Designing an antibody Fv against a Microbacteriaceae methyltransferase DNA-binding domain protein

The target is a methylated-DNA-[protein]-cysteine S-methyltransferase DNA binding domain-containing protein from Microbacteriaceae.

Target sequence, possibly a single domain: MDEDFIEGVHAVVEGVPPGHVIAYSQVAALIGSRSARGVGRVMRYYGSALPWWRVVRSDGVVPAERAARAAAHYDAEGTPYTVTANGLRLGRAAFTD

Starting Fv, with heavy (H:) and light (L:) chains each numbered sequentially: VH: QVQLQQSRAELARPGASVKMSCKASGYTFTDFAIQWVKQRPGQALEWIGYINPSRGESKNNQKFKDKATLTADKSSSTAYMQLSSLTSDDSAVYYCARMPDEKDYWGQGTTLTVSS VL: DIVLTQSPAILSVTPGDSVSLSCRASQSVLDLLHWYQQRSHESPRLLITYANKLASGIPSRFSGNGSGTDFTLNINSVETEDFGMYFCQQGLYHPKTFGGGTKLEIK

Structure prediction before any mutation:
Amino acid sequence: MDEDFIEGVHAVVEGVPPGHVIAYSQVAALIGSRSARGVGRVMRYYGSALPWWRVVRSDGVVPAERAARAAAHYDAEGTPYTVTANGLRLGRAAFTD
Amino acid sequence: QVQLQQSRAELARPGASVKMSCKASGYTFTDFAIQWVKQRPGQALEWIGYINPSRGESKNNQKFKDKATLTADKSSSTAYMQLSSLTSDDSAVYYCARMPDEKDYWGQGTTLTVSS
Amino acid sequence: DIVLTQSPAILSVTPGDSVSLSCRASQSVLDLLHWYQQRSHESPRLLITYANKLASGIPSRFSGNGSGTDFTLNINSVETEDFGMYFCQQGLYHPKTFGGGTKLEIK
Repeated sequence: MDEDFIEGVHAVVEGVPPGHVIAYSQVAALIGSRSARGVGRVMRYYGSALPWWRVVRSDGVVPAERAARAAAHYDAEGTPYTVTANGLRLGRAAFTD
Repeated sequence: QVQLQQSRAELARPGASVKMSCKASGYTFTDFAIQWVKQRPGQALEWIGYINPSRGESKNNQKFKDKATLTADKSSSTAYMQLSSLTSDDSAVYYCARMPDEKDYWGQGTTLTVSS
Repeated sequence: DIVLTQSPAILSVTPGDSVSLSCRASQSVLDLLHWYQQRSHESPRLLITYANKLASGIPSRFSGNGSGTDFTLNINSVETEDFGMYFCQQGLYHPKTFGGGTKLEIK
């Protein structure tokens, strides 16, 4: 993996304030990339030390397997979400500009 | 070293309003939501809601929608809860707390007594 | 709202006994279930997070298990400082809800 890309993802993700989320595609755009899948790979391999719950799909969906851990983080930070049949959904109010 | 210091006990009449405070120290106030919890004597805890100090936004239990107003003041690192239209059912200990992760932090509680 | 039903309501024991406290949710809360202790005239104190994870600074005689709807708090060899109230809380759905509590008292 490209070290500049990895560093860019880390910098953007660590800059997301508590109580907010960012889409994978928004992270990519901020580092001059179109690779939301590349951001996902960085988060998978290097993301355990990052606030991983703050990076979500653009539709706001958090899958069921991560729902309990994500919900706890969202409540701790005051991030609005709803529980769905398939996990959690974050509305537009949770996203950064 | 995280500390939540709550305001002193309140005595109020039915129909009045009271505003309690919860002063946070030992962490970055805007990083965490402050929740409020009600406990009447010998009864279960009830979740009132939380305030997000960064956004100034609250999430309230529907039961308390018209009873409790949650606010925060970033400059003093203090969260507030205002209870309106008081009745004897509002007599309780009220706690502020951060939501649990691996560790919890609770204020000492503020006792409200509503008597005629 | 998610109802958490705790049983028994009162549990009378002698120090050194081992006990189990039950919490049942009206629908699945996954593993996002916390246990708190509350001694007389004190604020609640977190014992267990995520159904089975021991909170920071809590003695290993406390343990938890369960997922979905059925949860248990275990206290192995109750000590005198353990007497008081025990509550479960679900953290998944809004509003957050607590169980009615179990009073652990000396026989």

Every structure and binding outcome here comes from computation, and none from experiment.

The first design, with H:M99N and H:D101P, is predicted to outbind the starting Fv. Both positions lie in CDR-H3 and face a target helix (target residues carry no prefix). H:M99 packs against D75, whereas asparagine only grazes A76. The proline, however, packs against H73, which the aspartate hardly reaches. A nonpolar ring may suit a helix that already carries the acids D75 and E77, though the two effects cannot be separated. Both substitutions are carried forward.

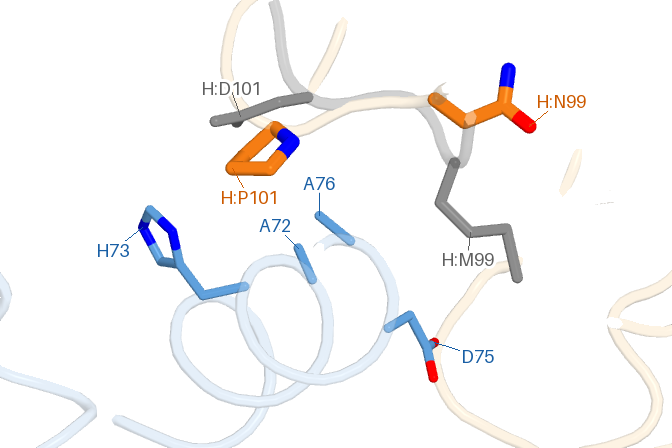
H:D101P and H:M99N beside A72, H73, D75 and A76, with old side chains in gray, new ones in orange and target residues in blue. These views use one predicted model apiece and draw its polar contacts as dashes; only those that persist from model to model count as bonds in the text.

Computationally, the design carrying L:G91S binds far less favorably than the best design so far. This CDR-L3 glycine lies in light contact with D75 and Y81, and with serine the complex has no reliable placement. Since nothing else changes, the loss belongs to this substitution. There may be no room for a side chain, or the loop may need a backbone shape that favors glycine.

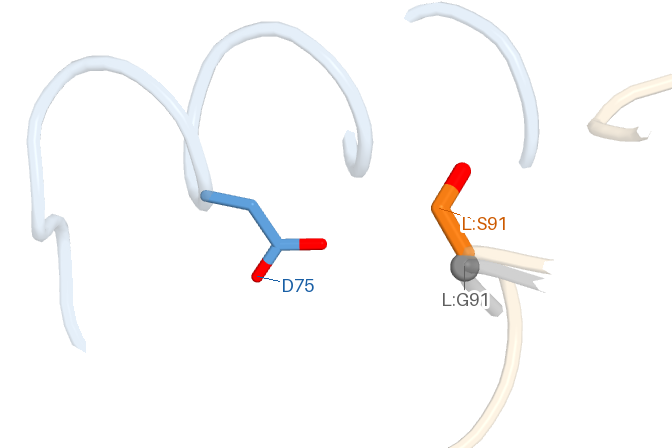
L:G91S and the target's D75.

Together, H:P100F and L:L92W sharply reduce predicted binding. In CDR-H3, the proline brushes A72 and A76, and phenylalanine brushes only A76. In CDR-L3, tryptophan spreads over A67, A68, A71, V83 and L88, but the backbone hydrogen bond from L:L92 to Y81 disappears, as does the packing of L:H94 on Y81. The added hydrophobic contact may come at the price of dislodging the loop from Y81.

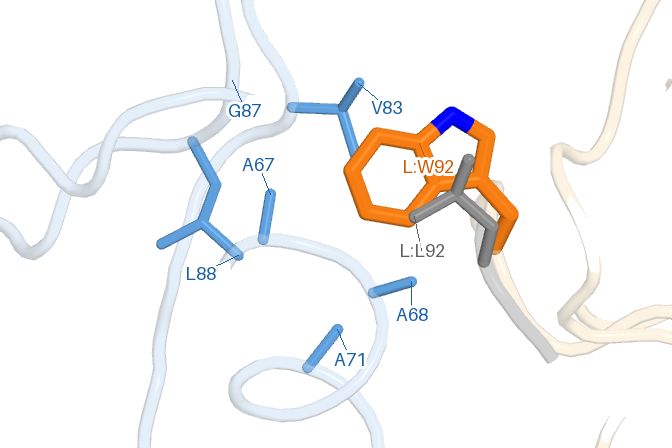
L:L92W among A67, A68, A71, V83, G87 and L88.

With H:R55K and H:N99F, predicted binding improves over the best design so far. In CDR-H2, lysine keeps the arginine's packing on H20 and its hydrogen bond to the A93 backbone, but gives up the hydrogen bond to H20. Phenylalanine at H:99 grazes A76 just as asparagine does. Elsewhere, L:K96 gains a hydrogen bond to Y81. These contacts do not clearly account for the gain, and both substitutions are kept.

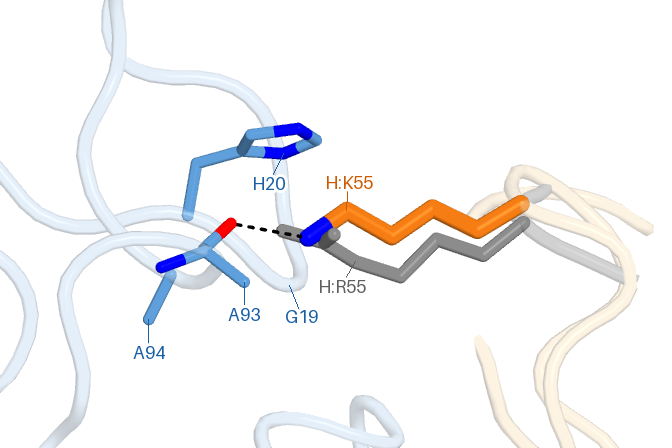
H:R55K near G19, H20, A93 and A94.

The design with L:H94Y is expected to outbind the best design so far. Like histidine, tyrosine at this CDR-L3 position hydrogen-bonds to D75 and packs on Y81. Its hydroxyl may reach the carboxylate at a better angle, or its larger ring may fit Y81 more closely. The gain comes even though L:L32 stops packing on A72 and L:K96 stops packing on D75. The tyrosine is carried forward.

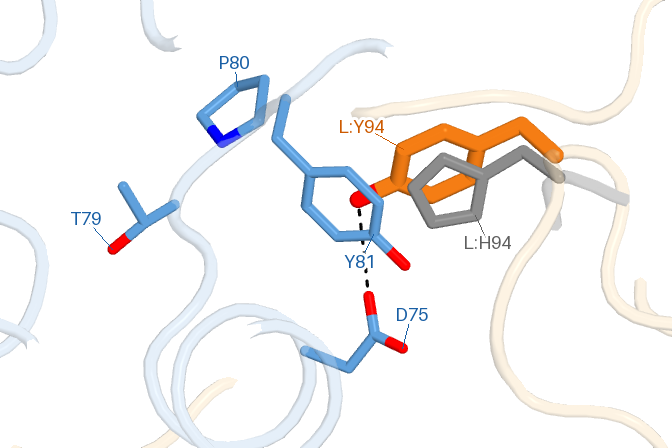
L:H94Y with D75, T79, P80 and Y81.

In the model, the combination of H:D31I, H:Y50N and L:Y50H binds much less favorably than the best design so far. Isoleucine in CDR-H1 still packs on P18, and histidine in CDR-L2 shifts the tyrosine's contact from R69 and A72 to A68 and R69. In CDR-H2, asparagine loses the tyrosine's packing on G78 and only skims D75, while H:N52 loses its hydrogen bond to the G78 backbone. H:F32 picks up packing on A76, but the weakened hold on G78 is a plausible source of the loss.

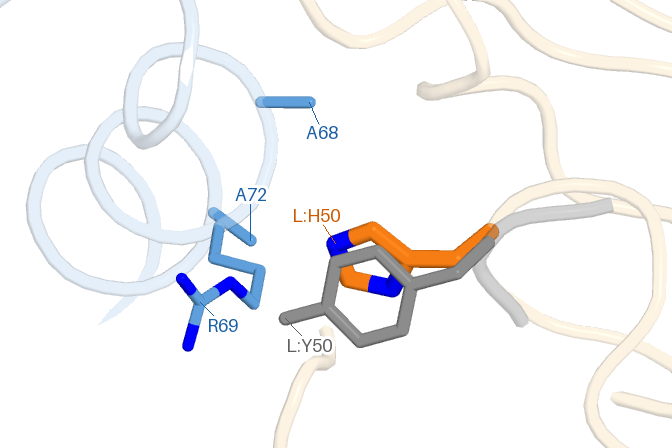
L:Y50H beside A68, R69 and A72.

Introducing H:Q35Y and H:N52H greatly reduces predicted binding. H:Q35 in CDR-H1 and H:N52 in CDR-H2 hydrogen-bond to the backbone of D75 and G78 respectively, where the target helix runs into a loop. The variant yields no trustworthy pose. Bonds to a backbone demand a precise reach, which bulkier rings may be unable to reproduce.

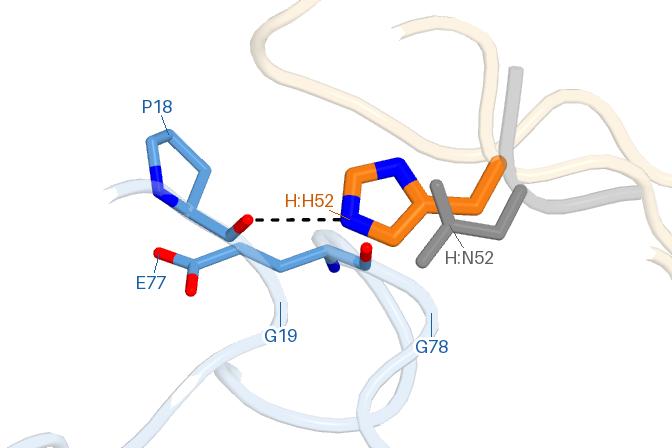
H:N52H near P18, G19, E77 and G78.

With L:D31Y, L:L32W and L:Y94F, predicted binding deteriorates severely. In CDR-L1, L:D31 forms a salt bridge with R69 and L:L32 packs on A68 and A71, while L:Y94 hydrogen-bonds to D75. The variant cannot be placed with confidence. It lacks both the charge that pairs with R69 and the hydroxyl that serves D75, and tryptophan may crowd the helix, so any of the three could be responsible.

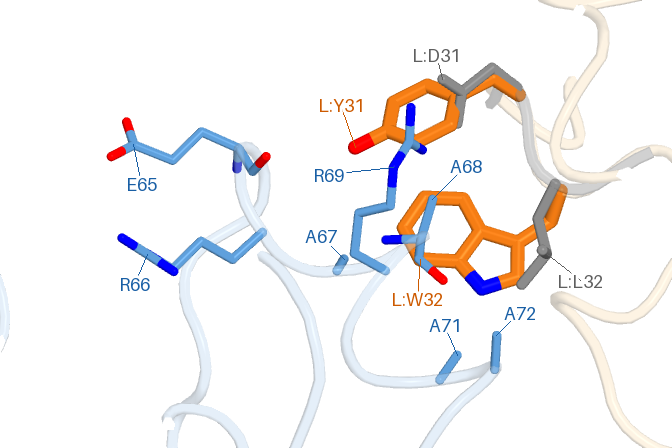
L:L32W and L:D31Y, laid onto the earlier design's pose, along target residues E65 to R69, A71 and A72.

The design with H:P100L and L:Y50D is predicted to underperform the best design so far by a wide margin. The proline lightly touches A72 and A76, and the tyrosine packs on R69 and A72; with both replaced, no dependable pose emerges. Aspartate might seem a natural partner for R69, but it removes a broad ring from the helix surface. Leucine may also be too large for H:100.

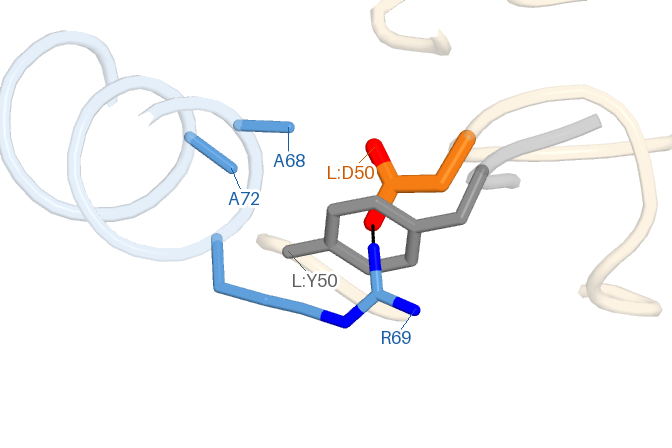
L:Y50D beside A68, R69 and A72.

Computationally, the design carrying H:P100F, H:P101G and L:Y94H binds far less favorably than the best design so far. Its position on the target is uncertain. Glycine removes the ring that packs on A72 and H73, and replacing both prolines probably loosens CDR-H3. Histidine at L:94 contacts D75 and Y81 in earlier designs, so that reversion seems unlikely to explain the whole loss.

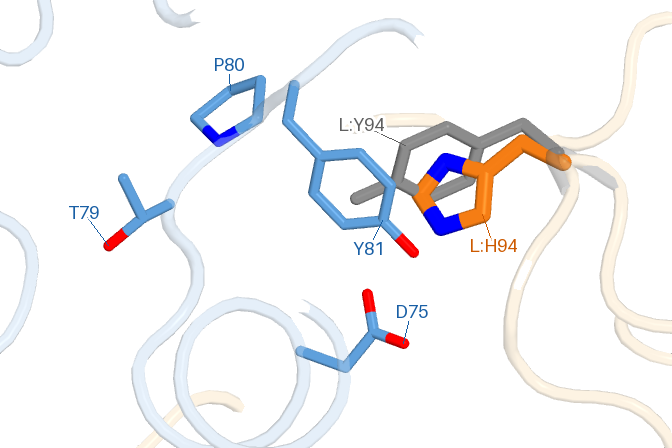
L:Y94H, laid onto the earlier design's pose, with D75, T79, P80 and Y81.

In combination, H:A33H, H:F99L and L:D31V strongly reduce predicted binding. H:A33 in CDR-H1 makes a backbone-to-backbone hydrogen bond with A76, a close approach that may leave little space for histidine. H:F99 only grazes A76, and valine cannot replace the salt bridge from L:D31 to R69. No reliable complex is predicted, as with L:D31Y, although neither substitution at L:31 is tested alone.

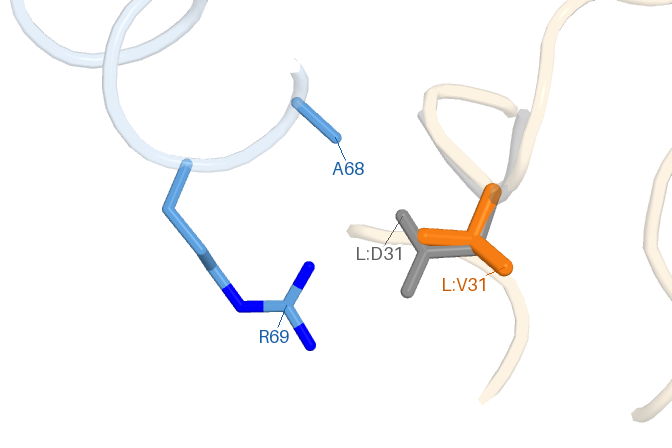
L:D31V, laid onto the earlier design's pose, next to A68 and R69.

With L:L30I and L:K53E, predicted binding holds roughly steady. Isoleucine in CDR-L1 packs on A68 as leucine does. In CDR-L2, glutamate turns a marginal contact with R69 into a salt bridge, but the design shows no clear benefit, perhaps because L:D31 already pairs with that arginine. Neither substitution is carried forward.

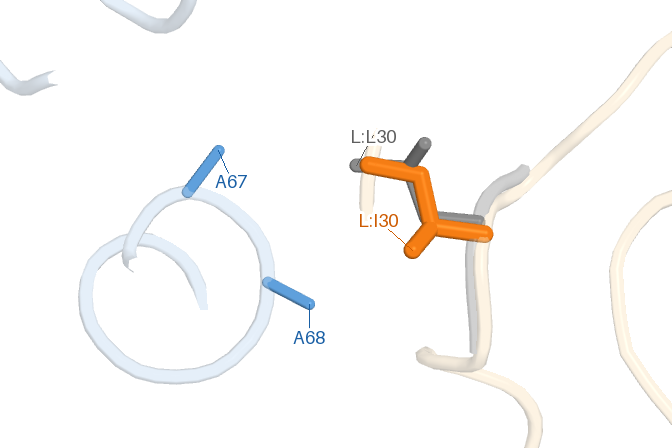
L:L30I beside A67 and A68.

The design with H:S54G, H:P100G and L:Y50F is predicted to outbind the best design so far. Phenylalanine keeps the tyrosine's packing on R69 and A72, suggesting that the hydroxyl is dispensable. H:100 still just brushes A76, and H:54 in CDR-H2 has no consistent target contact before or after. H:N52, however, gains a hydrogen bond to the E77 backbone. The glycines may let the heavy-chain loops settle more closely, though no single substitution can be credited. All three are kept.

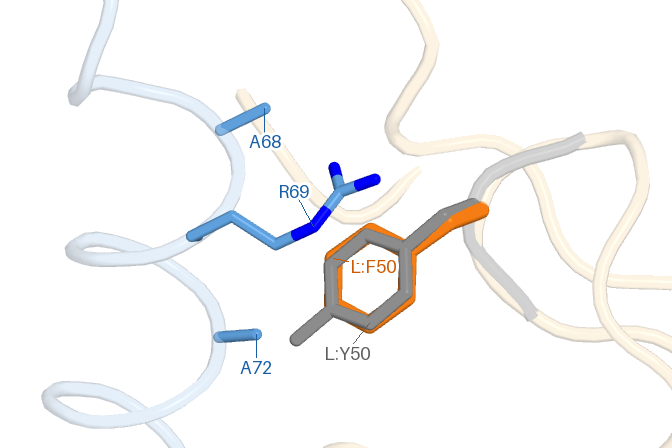
L:Y50F beside A68, R69 and A72.

In the model, the design carrying H:D31K, L:F50Y and L:Y93F binds much less favorably than the best design so far. The original residues pack on P18, on R69 and A72, and on V83 respectively, and the variant has no convincing pose. Tyrosine at L:50 is accommodated in earlier designs, which points toward the charge reversal at H:31 or the missing hydroxyl at L:93 in CDR-L3. The contacts do not explain why either should cost so much.

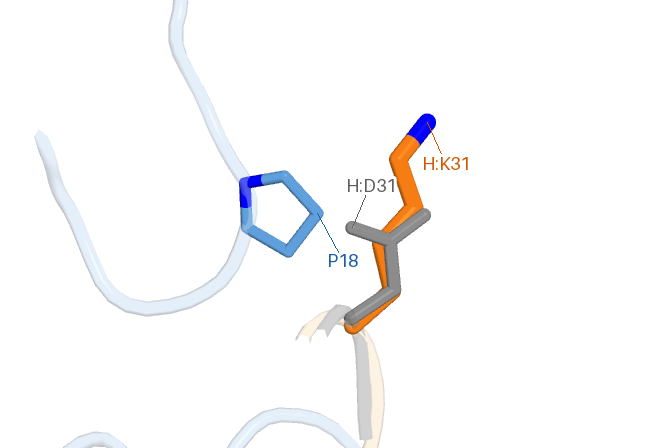
H:D31K, laid onto the earlier design's pose, next to P18.

Making H:Y50V and H:N52D reduces predicted binding drastically. Valine holds no lasting contact where tyrosine packs on G78. Aspartate only skims E77 and G78, where asparagine hydrogen-bonds to the backbone of both. Unlike the amide, a carboxylate cannot donate to backbone carbonyls, and E77 may repel it. As with H:Y50N, losing the ring coincides with losing the hydrogen bonding from H:52.

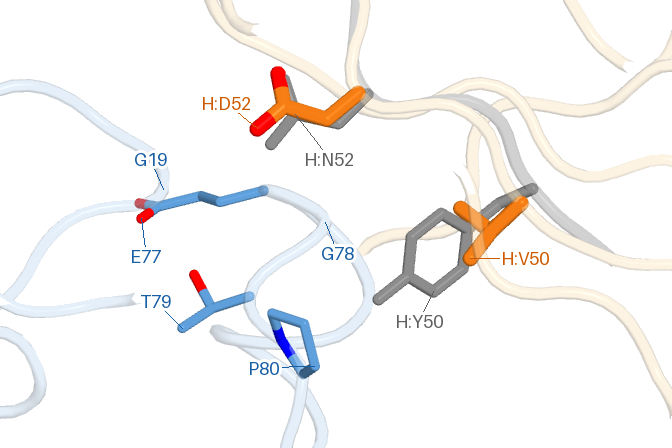
H:N52D and H:Y50V near G19, E77, G78, T79 and P80.

With H:P101F and L:L30F, predicted binding deteriorates against the best design so far. Phenylalanine at H:101 packs on A72 as well as H73, but at L:30 it loses the leucine's packing on A68 and only brushes A64 and A67. The extra contact may not make up for that loss, or for giving up proline's restraint on CDR-H3. Neither substitution is kept.

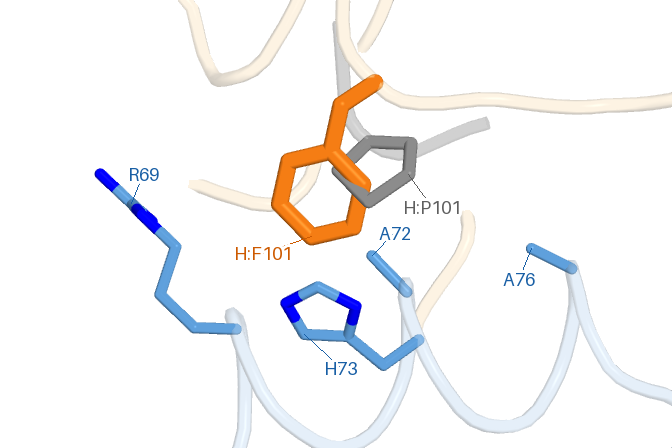
H:P101F with R69, A72, H73 and A76.

The best design overall carries H:S54G, H:R55K, H:M99F, H:P100G, H:D101P, L:Y50F and L:H94Y. It is predicted to bind far better than the starting Fv, with a confidently modelled interface.

Final sequence: VH: QVQLQQSRAELARPGASVKMSCKASGYTFTDFAIQWVKQRPGQALEWIGYINPGKGESKNNQKFKDKATLTADKSSSTAYMQLSSLTSDDSAVYYCARFGPEKDYWGQGTTLTVSS VL: DIVLTQSPAILSVTPGDSVSLSCRASQSVLDLLHWYQQRSHESPRLLITFANKLASGIPSRFSGNGSGTDFTLNINSVETEDFGMYFCQQGLYYPKTFGGGTKLEIK

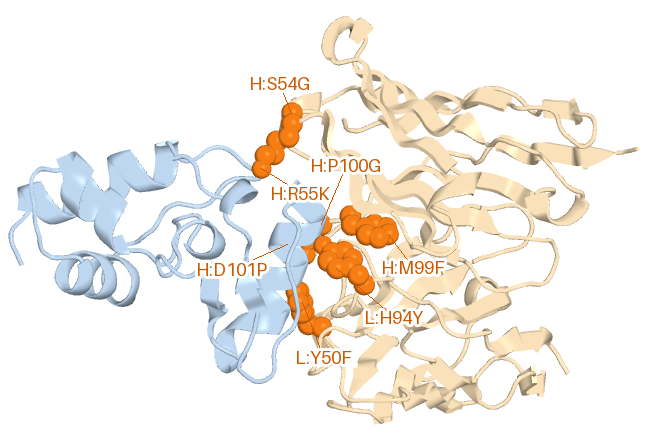
The whole final complex, with the target in pale blue, the binder in pale orange and side chains that differ from the start as orange spheres.

The predictions favor a binder that covers the helix from A68 to E77 and the loop after it. At D75 and Y81, they favor tyrosine at L:94 and glycine at L:91, the two choices supported by single substitutions. The best design also keeps L:K96 for a salt bridge to D75 and a hydrogen bond to Y81, with L:L92 and L:Y93 against V83. Along the helix, the favored arrangement has aliphatic side chains at L:30 and L:32, an acid at L:31 for R69, a phenyl ring at L:50 and proline at H:101 against H73.

The target backbone from D75 to G78 is met by the amides of H:Q35 and H:N52 and the backbone of the small H:A33, with the H:Y50 ring over G78. At the edge, H:D31 rests on P18, and H:K55 packs on H20 and hydrogen-bonds to the G19 and A93 backbones.

The predictions argue against even a small side chain at L:91. More tentatively, since these changes come in groups, they disfavor bulky residues at H:33, H:35, H:100, L:30, L:32 and L:92, shrinking the ring at position 50 of either chain, and replacing H:D31, H:N52 or L:D31. Extra contacts alone do not ensure better predicted binding, and the favored designs preserve the hydrogen bonds to D75, G78 and Y81.